User: The target is a TfoX/Sxy family protein from Pseudomonadota.

Target sequence: MSPSAEYVEYVLELLEPIGLLRTSRFFGGVGLYFNSIQFSMMMGNSLYFVVDETTRGKYEQAGMRPFSYMTKKRRIFVRKYFELPEDILTDSEQLRLWASEAIHVAGKTKKHNT

Starting antibody Fv, numbered sequentially along each chain: VH: QVQLVQSGAEVKKPGASVKVSCKASGYGITEYYLSWVRQAPGQGLEWMGVILNIIGNIYAQKLQGRVTMTTDTSTSTAYMELRSLRSDDTAVYYCARNYNDGFDVWGQGTTVTVSS VL: DIQMTQSPSSLSASVGDRVTITCRASEDVEDWVSWYQQKPGKAPKLLIYAASTLLTGVPSRFSGSGSGTDFTLTISSLQPEDFATYYCQQQYTGVTFGQGTKLEIK

Modelled complex:
Amino acid sequence: MSPSAEYVEYVLELLEPIGLLRTSRFFGGVGLYFNSIQFSMMMGNSLYFVVDETTRGKYEQAGMRPFSYMTKKRRIFVRKYFELPEDILTDSEQLRLWASEAIHVAGKTKKHNT
Amino acid sequence: QVQLVQSGAEVKKPGASVKVSCKASGYGITEYYLSWVRQAPGQGLEWMGVILNIIGNIYAQKLQGRVTMTTDTSTSTAYMELRSLRSDDTAVYYCARNYNDGFDVWGQGTTVTVSS
Amino acid sequence: DIQMTQSPSSLSASVGDRVTITCRASEDVEDWVSWYQQKPGKAPKLLIYAASTLLTGVPSRFSGSGSGTDFTLTISSLQPEDFATYYCQQQYTGVTFGQGTKLEIK
Repeated sequence: MSPSAEYVEYVLELLEPIGLLRTSRFFGGVGLYFNSIQFSMMMGNSLYFVVDETTRGKYEQAGMRPFSYMTKKRRIFVRKYFELPEDILTDSEQLRLWASEAIHVAGKTKKHNT
Repeated sequence: QVQLVQSGAEVKKPGASVKVSCKASGYGITEYYLSWVRQAPGQGLEWMGVILNIIGNIYAQKLQGRVTMTTDTSTSTAYMELRSLRSDDTAVYYCARNYNDGFDVWGQGTTVTVSS
Repeated sequence: DIQMTQSPSSLSASVGDRVTITCRASEDVEDWVSWYQQKPGKAPKLLIYAASTLLTGVPSRFSGSGSGTDFTLTISSLQPEDFATYYCQQQYTGVTFGQGTKLEIK
């Protein structure tokens, strides 16, 4: 099930203080971009942020799981995307910090692309 | 001007491999997802897979195990390699940029002919 | 896998005619449907995405409608350059194209 328009608008309103975001639909989900860097996505009614080996731990400690999907053969886990904790989403200062971190992490791989 | 320019036609024997390139210009290749789509002679369009950048790649199930898609960001070029070629892999191969739920920019196509 | 079935498979029409091509998904794909035009020897060209959103630069005689399982591409007044093959495509789960509809001069 794709993200509802209401959920997408809600998330974009909460993230508006970060700056201008671009959205793009893909495979039943919505990707979020800041300065041409995808740092987040919405799949179903869940919001995911990009992580790496240094940032993943706090998501895991919050009980969050990576994005996953089913193929005909098995479930595939995308360990670079973790669901954002609800209490972070609803705390504007924490949301900005975690979003800035996700943008930074996503941008580290982008440095070699530009 | 945004465009995707593909490598030239290939003629291969069954069992060989082919690697088609797709060079993006006018935008950064990792700014959008990129799919590969093929079309056998006289047939419709068949999606082969997508490069989802940081998320990874998803391949069409019938091609799983035979296809590899990669990106060289220093040259703004994507690649599709199809291995263990069969005669029914004869087709025009396209790269196509994802724009929302559609493909808004397509390469010119690369004809791959597999014959014994 | 979601199947996309187009109707009709071929169609003859005259310049100035109104043409309707339909596409049925085997499962609910919401509005995740796009439409393409393809001329012989050329790559497909995107016309419509999100079921009804016209891509910038595409003539306004093209329109799309539908949601769920039933989708329609309409050309309100055919022009000579519109004779081509048309494909629908879903991107809700994976990517599946319809089999195509060939539009020919009557």

Model: Every structure and binding outcome here comes from prediction, not measurement.

User: Round 1 pairs light-chain D31Q and W32Y. D31 forms a salt bridge with target R25, and W32 lies against target S2, R25, F26, G28 and G29. Is complex formation favoured or disfavoured?

Model: Strongly disfavoured, by prediction, so the starting design remains the running best. The variant cannot be placed reliably on the target. Losing both a negative charge and a broad ring beside target R25 may be responsible.

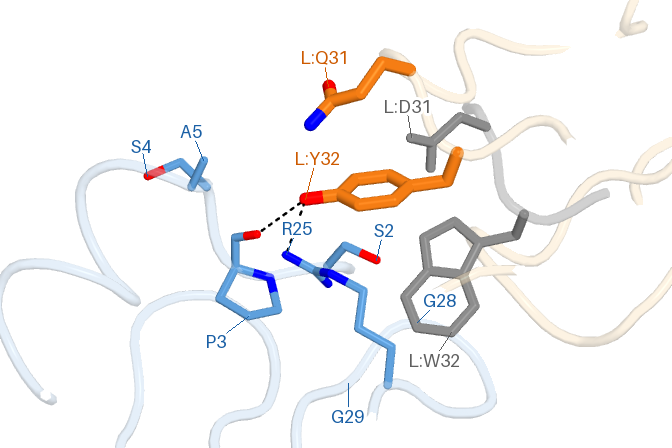
Light-chain D31Q and W32Y near target S2, R25, G28 and G29, with old side chains gray, new ones orange and target residues blue. Here and below, any dashes link polar atoms that lie close in one sampled model; the discussion ignores those that don't recur across predictions.

User: Round 2 is light-chain Y92L. The tyrosine rests on target M1 and hydrogen-bonds to its backbone. Does this raise, lower or preserve binding?

Model: It raises predicted binding, and Y92L joins the running best. The leucine only grazes target S2, F27 and G28, so its contacts do not explain the gain, though the hold on target M1 appears dispensable.

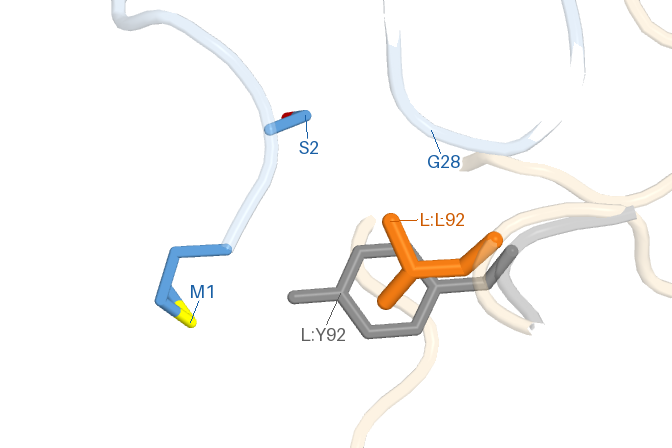
Light-chain Y92L beside target M1, S2 and G28.

User: Round 3 combines light-chain W32Y and L92R. W32 covers target S2, R25, F26, G28 and G29, while L92 brushes target S2, F27 and G28. Does the variant gain or lose affinity?

Model: It loses predicted affinity and is dropped. Light-chain Y32 keeps target S2, R25 and G28 but misses F26 and G29. The arginine makes only glancing contacts, and light-chain Q91 loses its hydrogen bond to the target F27 backbone. The smaller ring may cover this loop less well, though either mutation could be responsible.

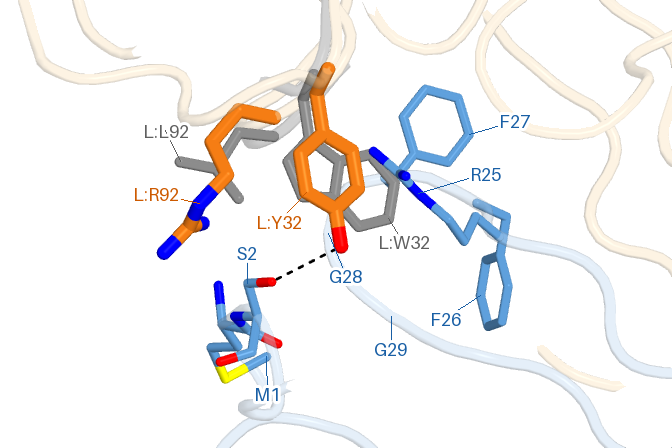
Light-chain W32Y and L92R with target M1, S2 and R25 through G29.

User: Round 4 is heavy-chain I58K, replacing a side chain that leans on target Y69. How does it compare with the running best?

Model: It is predicted to bind comparably and is not kept. The lysine finds no lasting partner, suggesting that the contact with target Y69 contributes little.

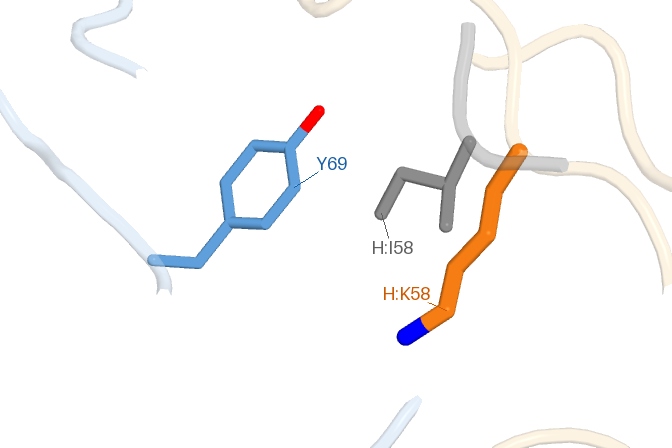
Heavy-chain I58K beside target Y69.

User: Round 5 brings heavy-chain N57Y and light-chain G94S, at residues that skim target Y69 and F27, respectively. Is binding impaired?

Model: No, predicted binding is preserved, and the running best stands. The tyrosine makes no stable contact, and the serine still only skims target F27. Light-chain Q91 loses its backbone hydrogen bond with target G28, at no apparent net cost.

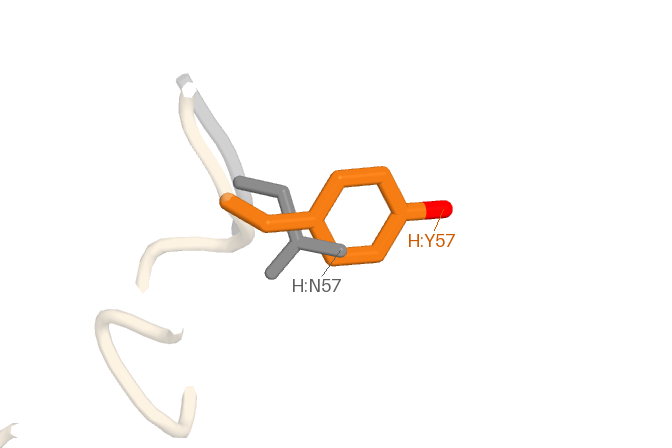
Heavy-chain N57Y, with no target residue near enough to draw.

User: Round 6 is light-chain Q91R. The glutamine sits against target F27 and hydrogen-bonds to the backbones of target F27 and G28. Is it an upgrade?

Model: No, a large predicted downgrade. The arginine trades those contacts for a hydrogen bond to the target R25 backbone. Heavy-chain I55 also leaves target M41, and heavy-chain T73 leaves target N113. A long, positive side chain probably fits poorly here and unsettles the wider interface.

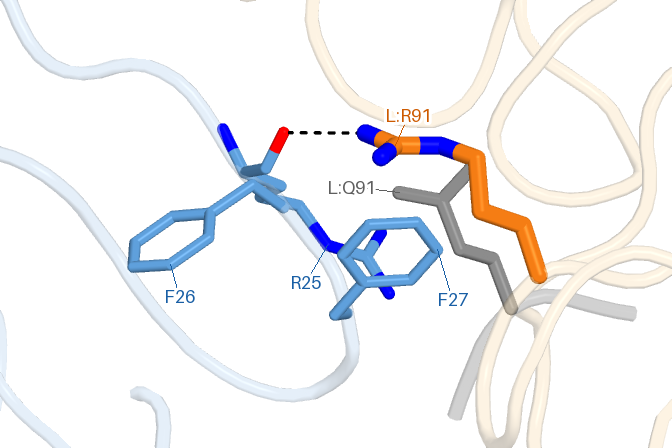
Light-chain Q91R with target R25, F26 and F27.

User: Round 7 joins heavy-chain Y33W with light-chain D31N. The tyrosine presses on target F26 and hydrogen-bonds to target Q38, and the aspartate pairs with target R25. Do the mutations favour or disfavour the complex?

Model: They are predicted to disfavour it heavily, and no trustworthy arrangement emerges. Tryptophan may crowd the site while asparagine forfeits the salt bridge, but their effects cannot be separated.

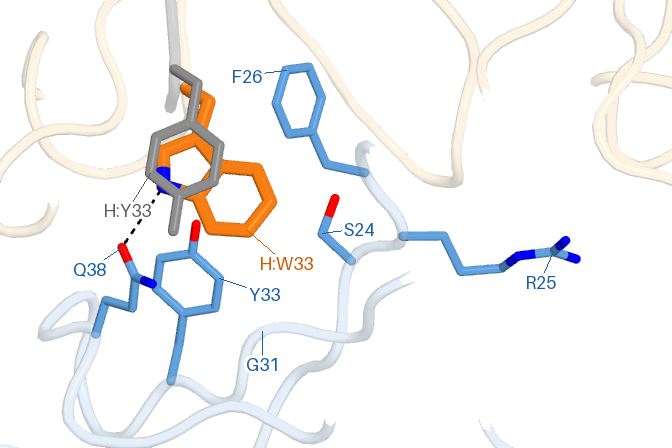
Heavy-chain Y33W among target R25, F26, Y33 and Q38.

User: Round 8 is heavy-chain Y33L alone, changing the same partner of target F26 and Q38. Is binding raised, lowered or preserved?

Model: Lowered, in the prediction. Leucine still meets target F26 but cannot hydrogen-bond to Q38. Heavy-chain L33 also comes with shifts elsewhere: heavy-chain I54 exchanges target Y81 for A106, and heavy-chain T73 loses target N113. Hydrophobic contact alone seems unable to replace tyrosine's ring and hydroxyl.

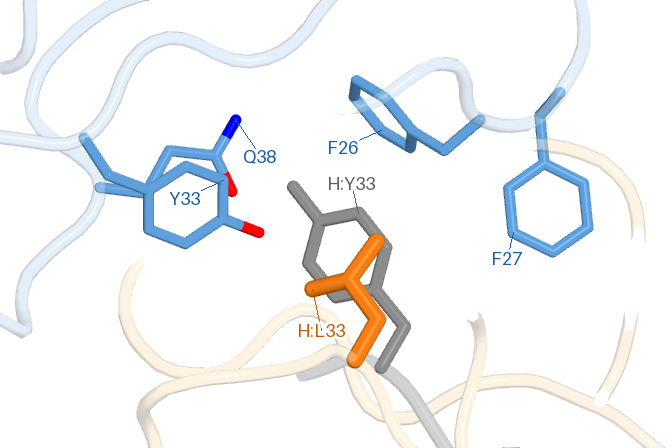
Heavy-chain Y33L with target F26, F27, Y33 and Q38.

User: Round 9 is heavy-chain I55K, in CDR-H2. The isoleucine nestles among target F26, M41, V78 and Y81. Is affinity gained or lost?

Model: Modelled affinity falls, so isoleucine stays. The lysine holds no steady contact, and heavy-chain I54 loses target V50. This hydrophobic patch probably offers nothing to offset the cost of burying a charge.

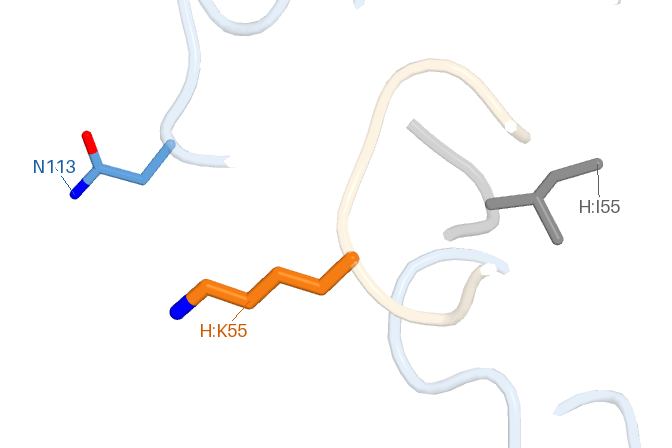
Heavy-chain I55K with target N113, the old binder overlaid on the new pose.

User: Round 10 combines heavy-chain Y33I and light-chain E30S. The tyrosine engages target F26 and Q38, and the glutamate hydrogen-bonds to target S2. How does this compare with the running best?

Model: It is predicted to bind far worse. Isoleucine keeps target F26 without the Q38 bond, and serine has no consistent partner. Heavy-chain V50 and light-chain Q91 stop packing against target F27, and heavy-chain T73 loses target N113. The missing hydrogen bonds may together loosen the fit.

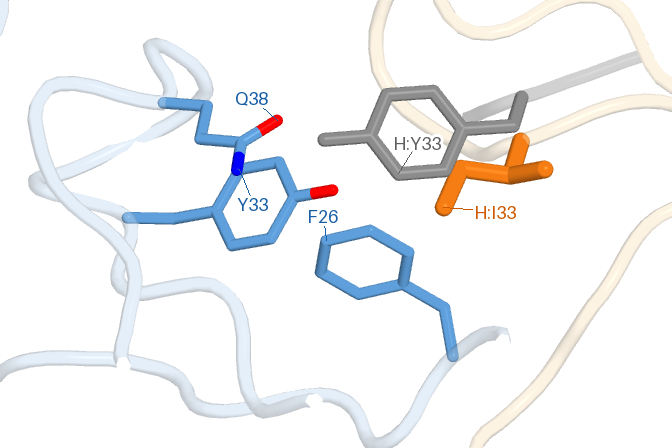
Heavy-chain Y33I with target F26, Y33 and Q38.

User: Round 11 pairs heavy-chain I54L with light-chain Q91G. The isoleucine touches target V50, K80, Y81 and T109, while the glutamine holds target F27 and G28. Is binding impaired?

Model: Not at all; predicted binding is enhanced, and both mutations enter the running best. Leucine retains only target V50, glycine just brushes target F27 and G28, and light-chain V95 loses target F27. These thinner contacts do not explain the gain. Glycine might let CDR-L3 settle more comfortably, but neither mutation can be credited alone.

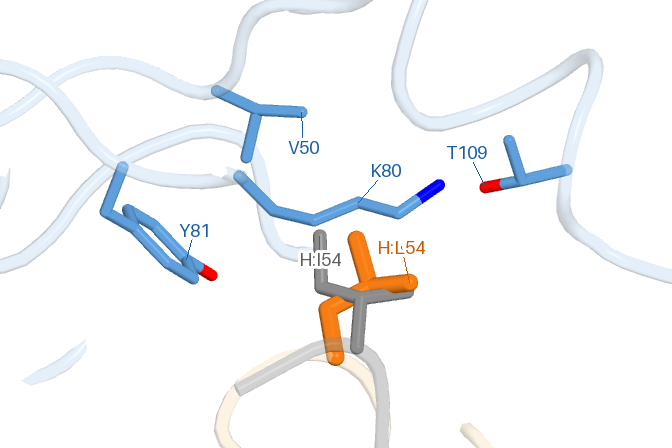
Heavy-chain I54L among target V50, K80, Y81 and T109.

User: Round 12 makes heavy-chain L54Y and D101N. The leucine contacts target V50, and the CDR-H3 aspartate forms a salt bridge with target R25. Is this an upgrade?

Model: No, a steep computed downgrade, with no dependable model of the complex. Tyrosine may be too bulky there, the charge facing target R25 may matter, or both.

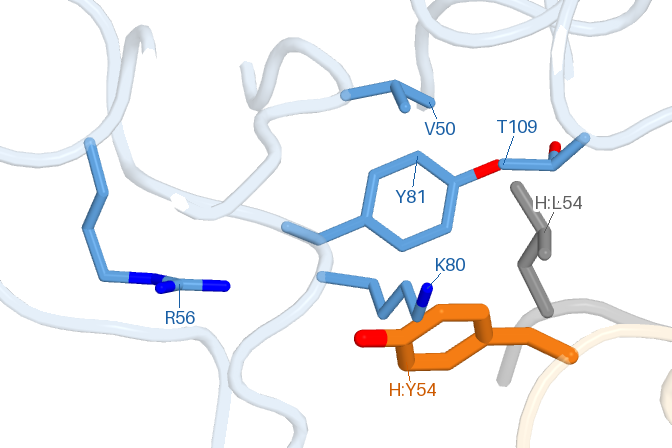
Heavy-chain L54Y overlaid on the earlier design's pose, near target V50, K80, Y81 and T109.

User: Round 13 has heavy-chain E31L and light-chain G94Y. The glutamate rests against target S36, and the glycine lightly touches target F27. Is complex formation favoured or disfavoured?

Model: Disfavoured in the prediction, so neither is kept. Leucine maintains the contact with target S36, tyrosine grazes target F27 and T71, and light-chain V95 regains target F27. The contacts offer no clear reason for the decline.

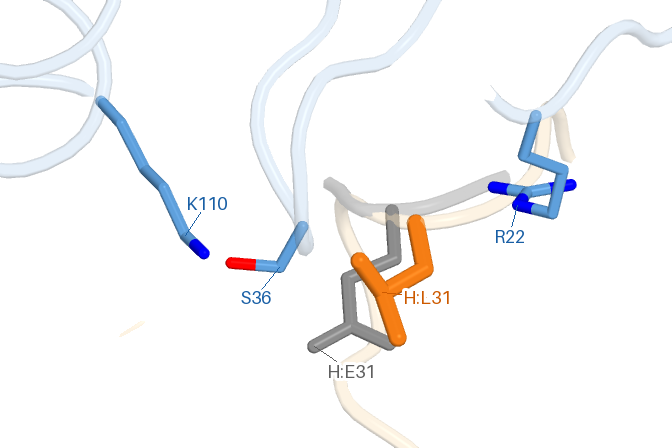
Heavy-chain E31L near target R22, S36 and K110.

User: Round 14 is heavy-chain I55T with N100D. The isoleucine lies against target M41 and Y81, and the asparagine hydrogen-bonds with target S24 and the R25 backbone. Does the pair raise, lower or preserve binding?

Model: It lowers expected binding. Threonine scarcely reaches target V78 and Y81, while aspartate touches target R25 without the earlier hydrogen bonds. Weaker hydrophobic packing and lost polar contacts could each contribute.

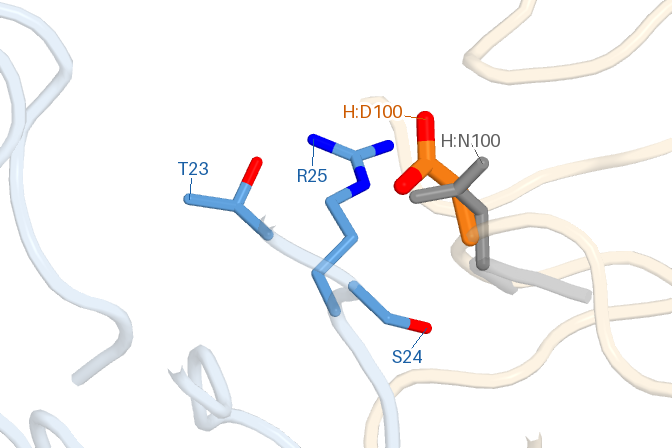
Heavy-chain N100D beside target T23, S24 and R25.

User: Round 15 combines heavy-chain L54M and light-chain A50W. The leucine meets target V50, and the alanine just reaches target R25. Does the variant gain or lose affinity?

Model: It loses a great deal of predicted affinity. Methionine contacts target V50 and K80, and tryptophan lies against target R25, so lost contacts do not explain it. The large ring might disturb that arginine's polar surroundings, though its effect is not isolated.

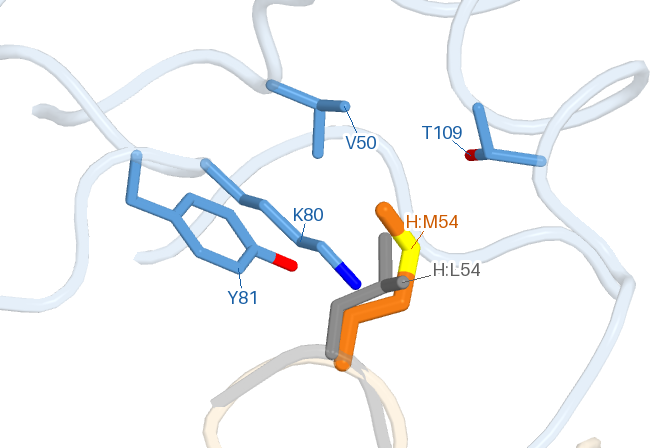
Heavy-chain L54M with target V50, K80, Y81 and T109.

User: Round 16 introduces heavy-chain L54R and light-chain G94R, where leucine touches target V50 and glycine skims target F27. How does it compare with the running best?

Model: Modelled binding is comparable, and the running best is unchanged. Heavy-chain R54 hydrogen-bonds to the backbones of target Q38 and A106 and lies along target V50, K80, Y81 and A106. Light-chain R94 only brushes target F27, which loses its contact with heavy-chain W47. The added contacts may merely offset that loss or the cost of confining arginine.

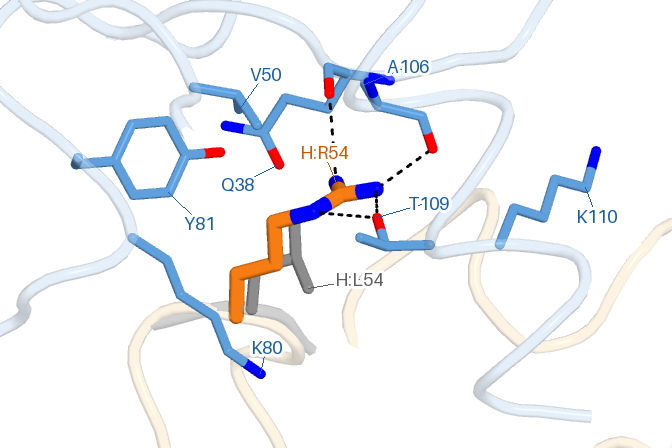
Heavy-chain L54R among target Q38, V50, K80, Y81 and A106.

User: Round 17 is heavy-chain Y33H, replacing the ring that contacts target F26 and hydrogen-bonds to target Q38. Is binding impaired?

Model: Yes, predicted binding is impaired. Histidine keeps the same interactions, so the contacts alone do not explain it. Tyrosine's larger ring and longer reach may give better geometry.

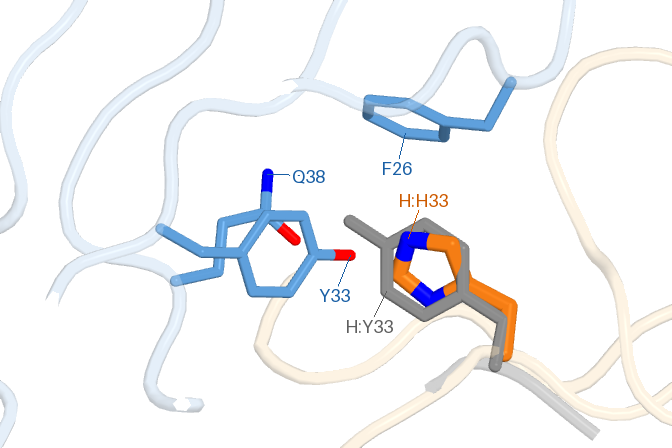
Heavy-chain Y33H with target F26, Y33 and Q38.

User: Which design is best overall?

Model: The design from round 11, carrying heavy-chain I54L and light-chain Q91G and Y92L. It is predicted to bind far better than the start, with moderate confidence in the modelled interface.

Final sequence: VH: QVQLVQSGAEVKKPGASVKVSCKASGYGITEYYLSWVRQAPGQGLEWMGVILNLIGNIYAQKLQGRVTMTTDTSTSTAYMELRSLRSDDTAVYYCARNYNDGFDVWGQGTTVTVSS VL: DIQMTQSPSSLSASVGDRVTITCRASEDVEDWVSWYQQKPGKAPKLLIYAASTLLTGVPSRFSGSGSGTDFTLTISSLQPEDFATYYCQQGLTGVTFGQGTKLEIK

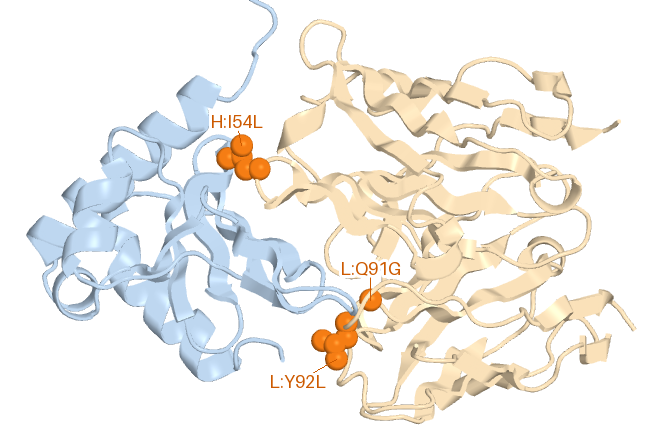
The final complex, with the target pale blue, the binder pale orange and side chains that differ from the start as orange spheres.

User: What does this target want from a binder?

Model: The predictions favour a close fit around target R25 through G28. Light-chain D31 and heavy-chain D101 offer negative charges to target R25, heavy-chain N100 bonds to its backbone, light-chain W32 provides broad aromatic cover, and light-chain E30 bonds to target S2. These residues change only in paired mutations, so their individual importance is inferred.

Single mutations support tyrosine at heavy-chain 33, spanning target F26 and Q38, and a hydrophobic side chain at heavy-chain 55, against target M41 and Y81. They also favour leucine over tyrosine at light-chain 92, whose backbone hydrogen-bonds with target G28 in the final design. Light-chain G91 and heavy-chain L54 are favoured as a pair, while heavy-chain 57 and 58 appear tolerant.

The predictions argue against replacing heavy-chain Y33, placing lysine at heavy-chain 55 or arginine at light-chain 91, and, less certainly, neutralising the acids or adding bulk around target R25. Extra contacts alone do not reliably improve predicted binding.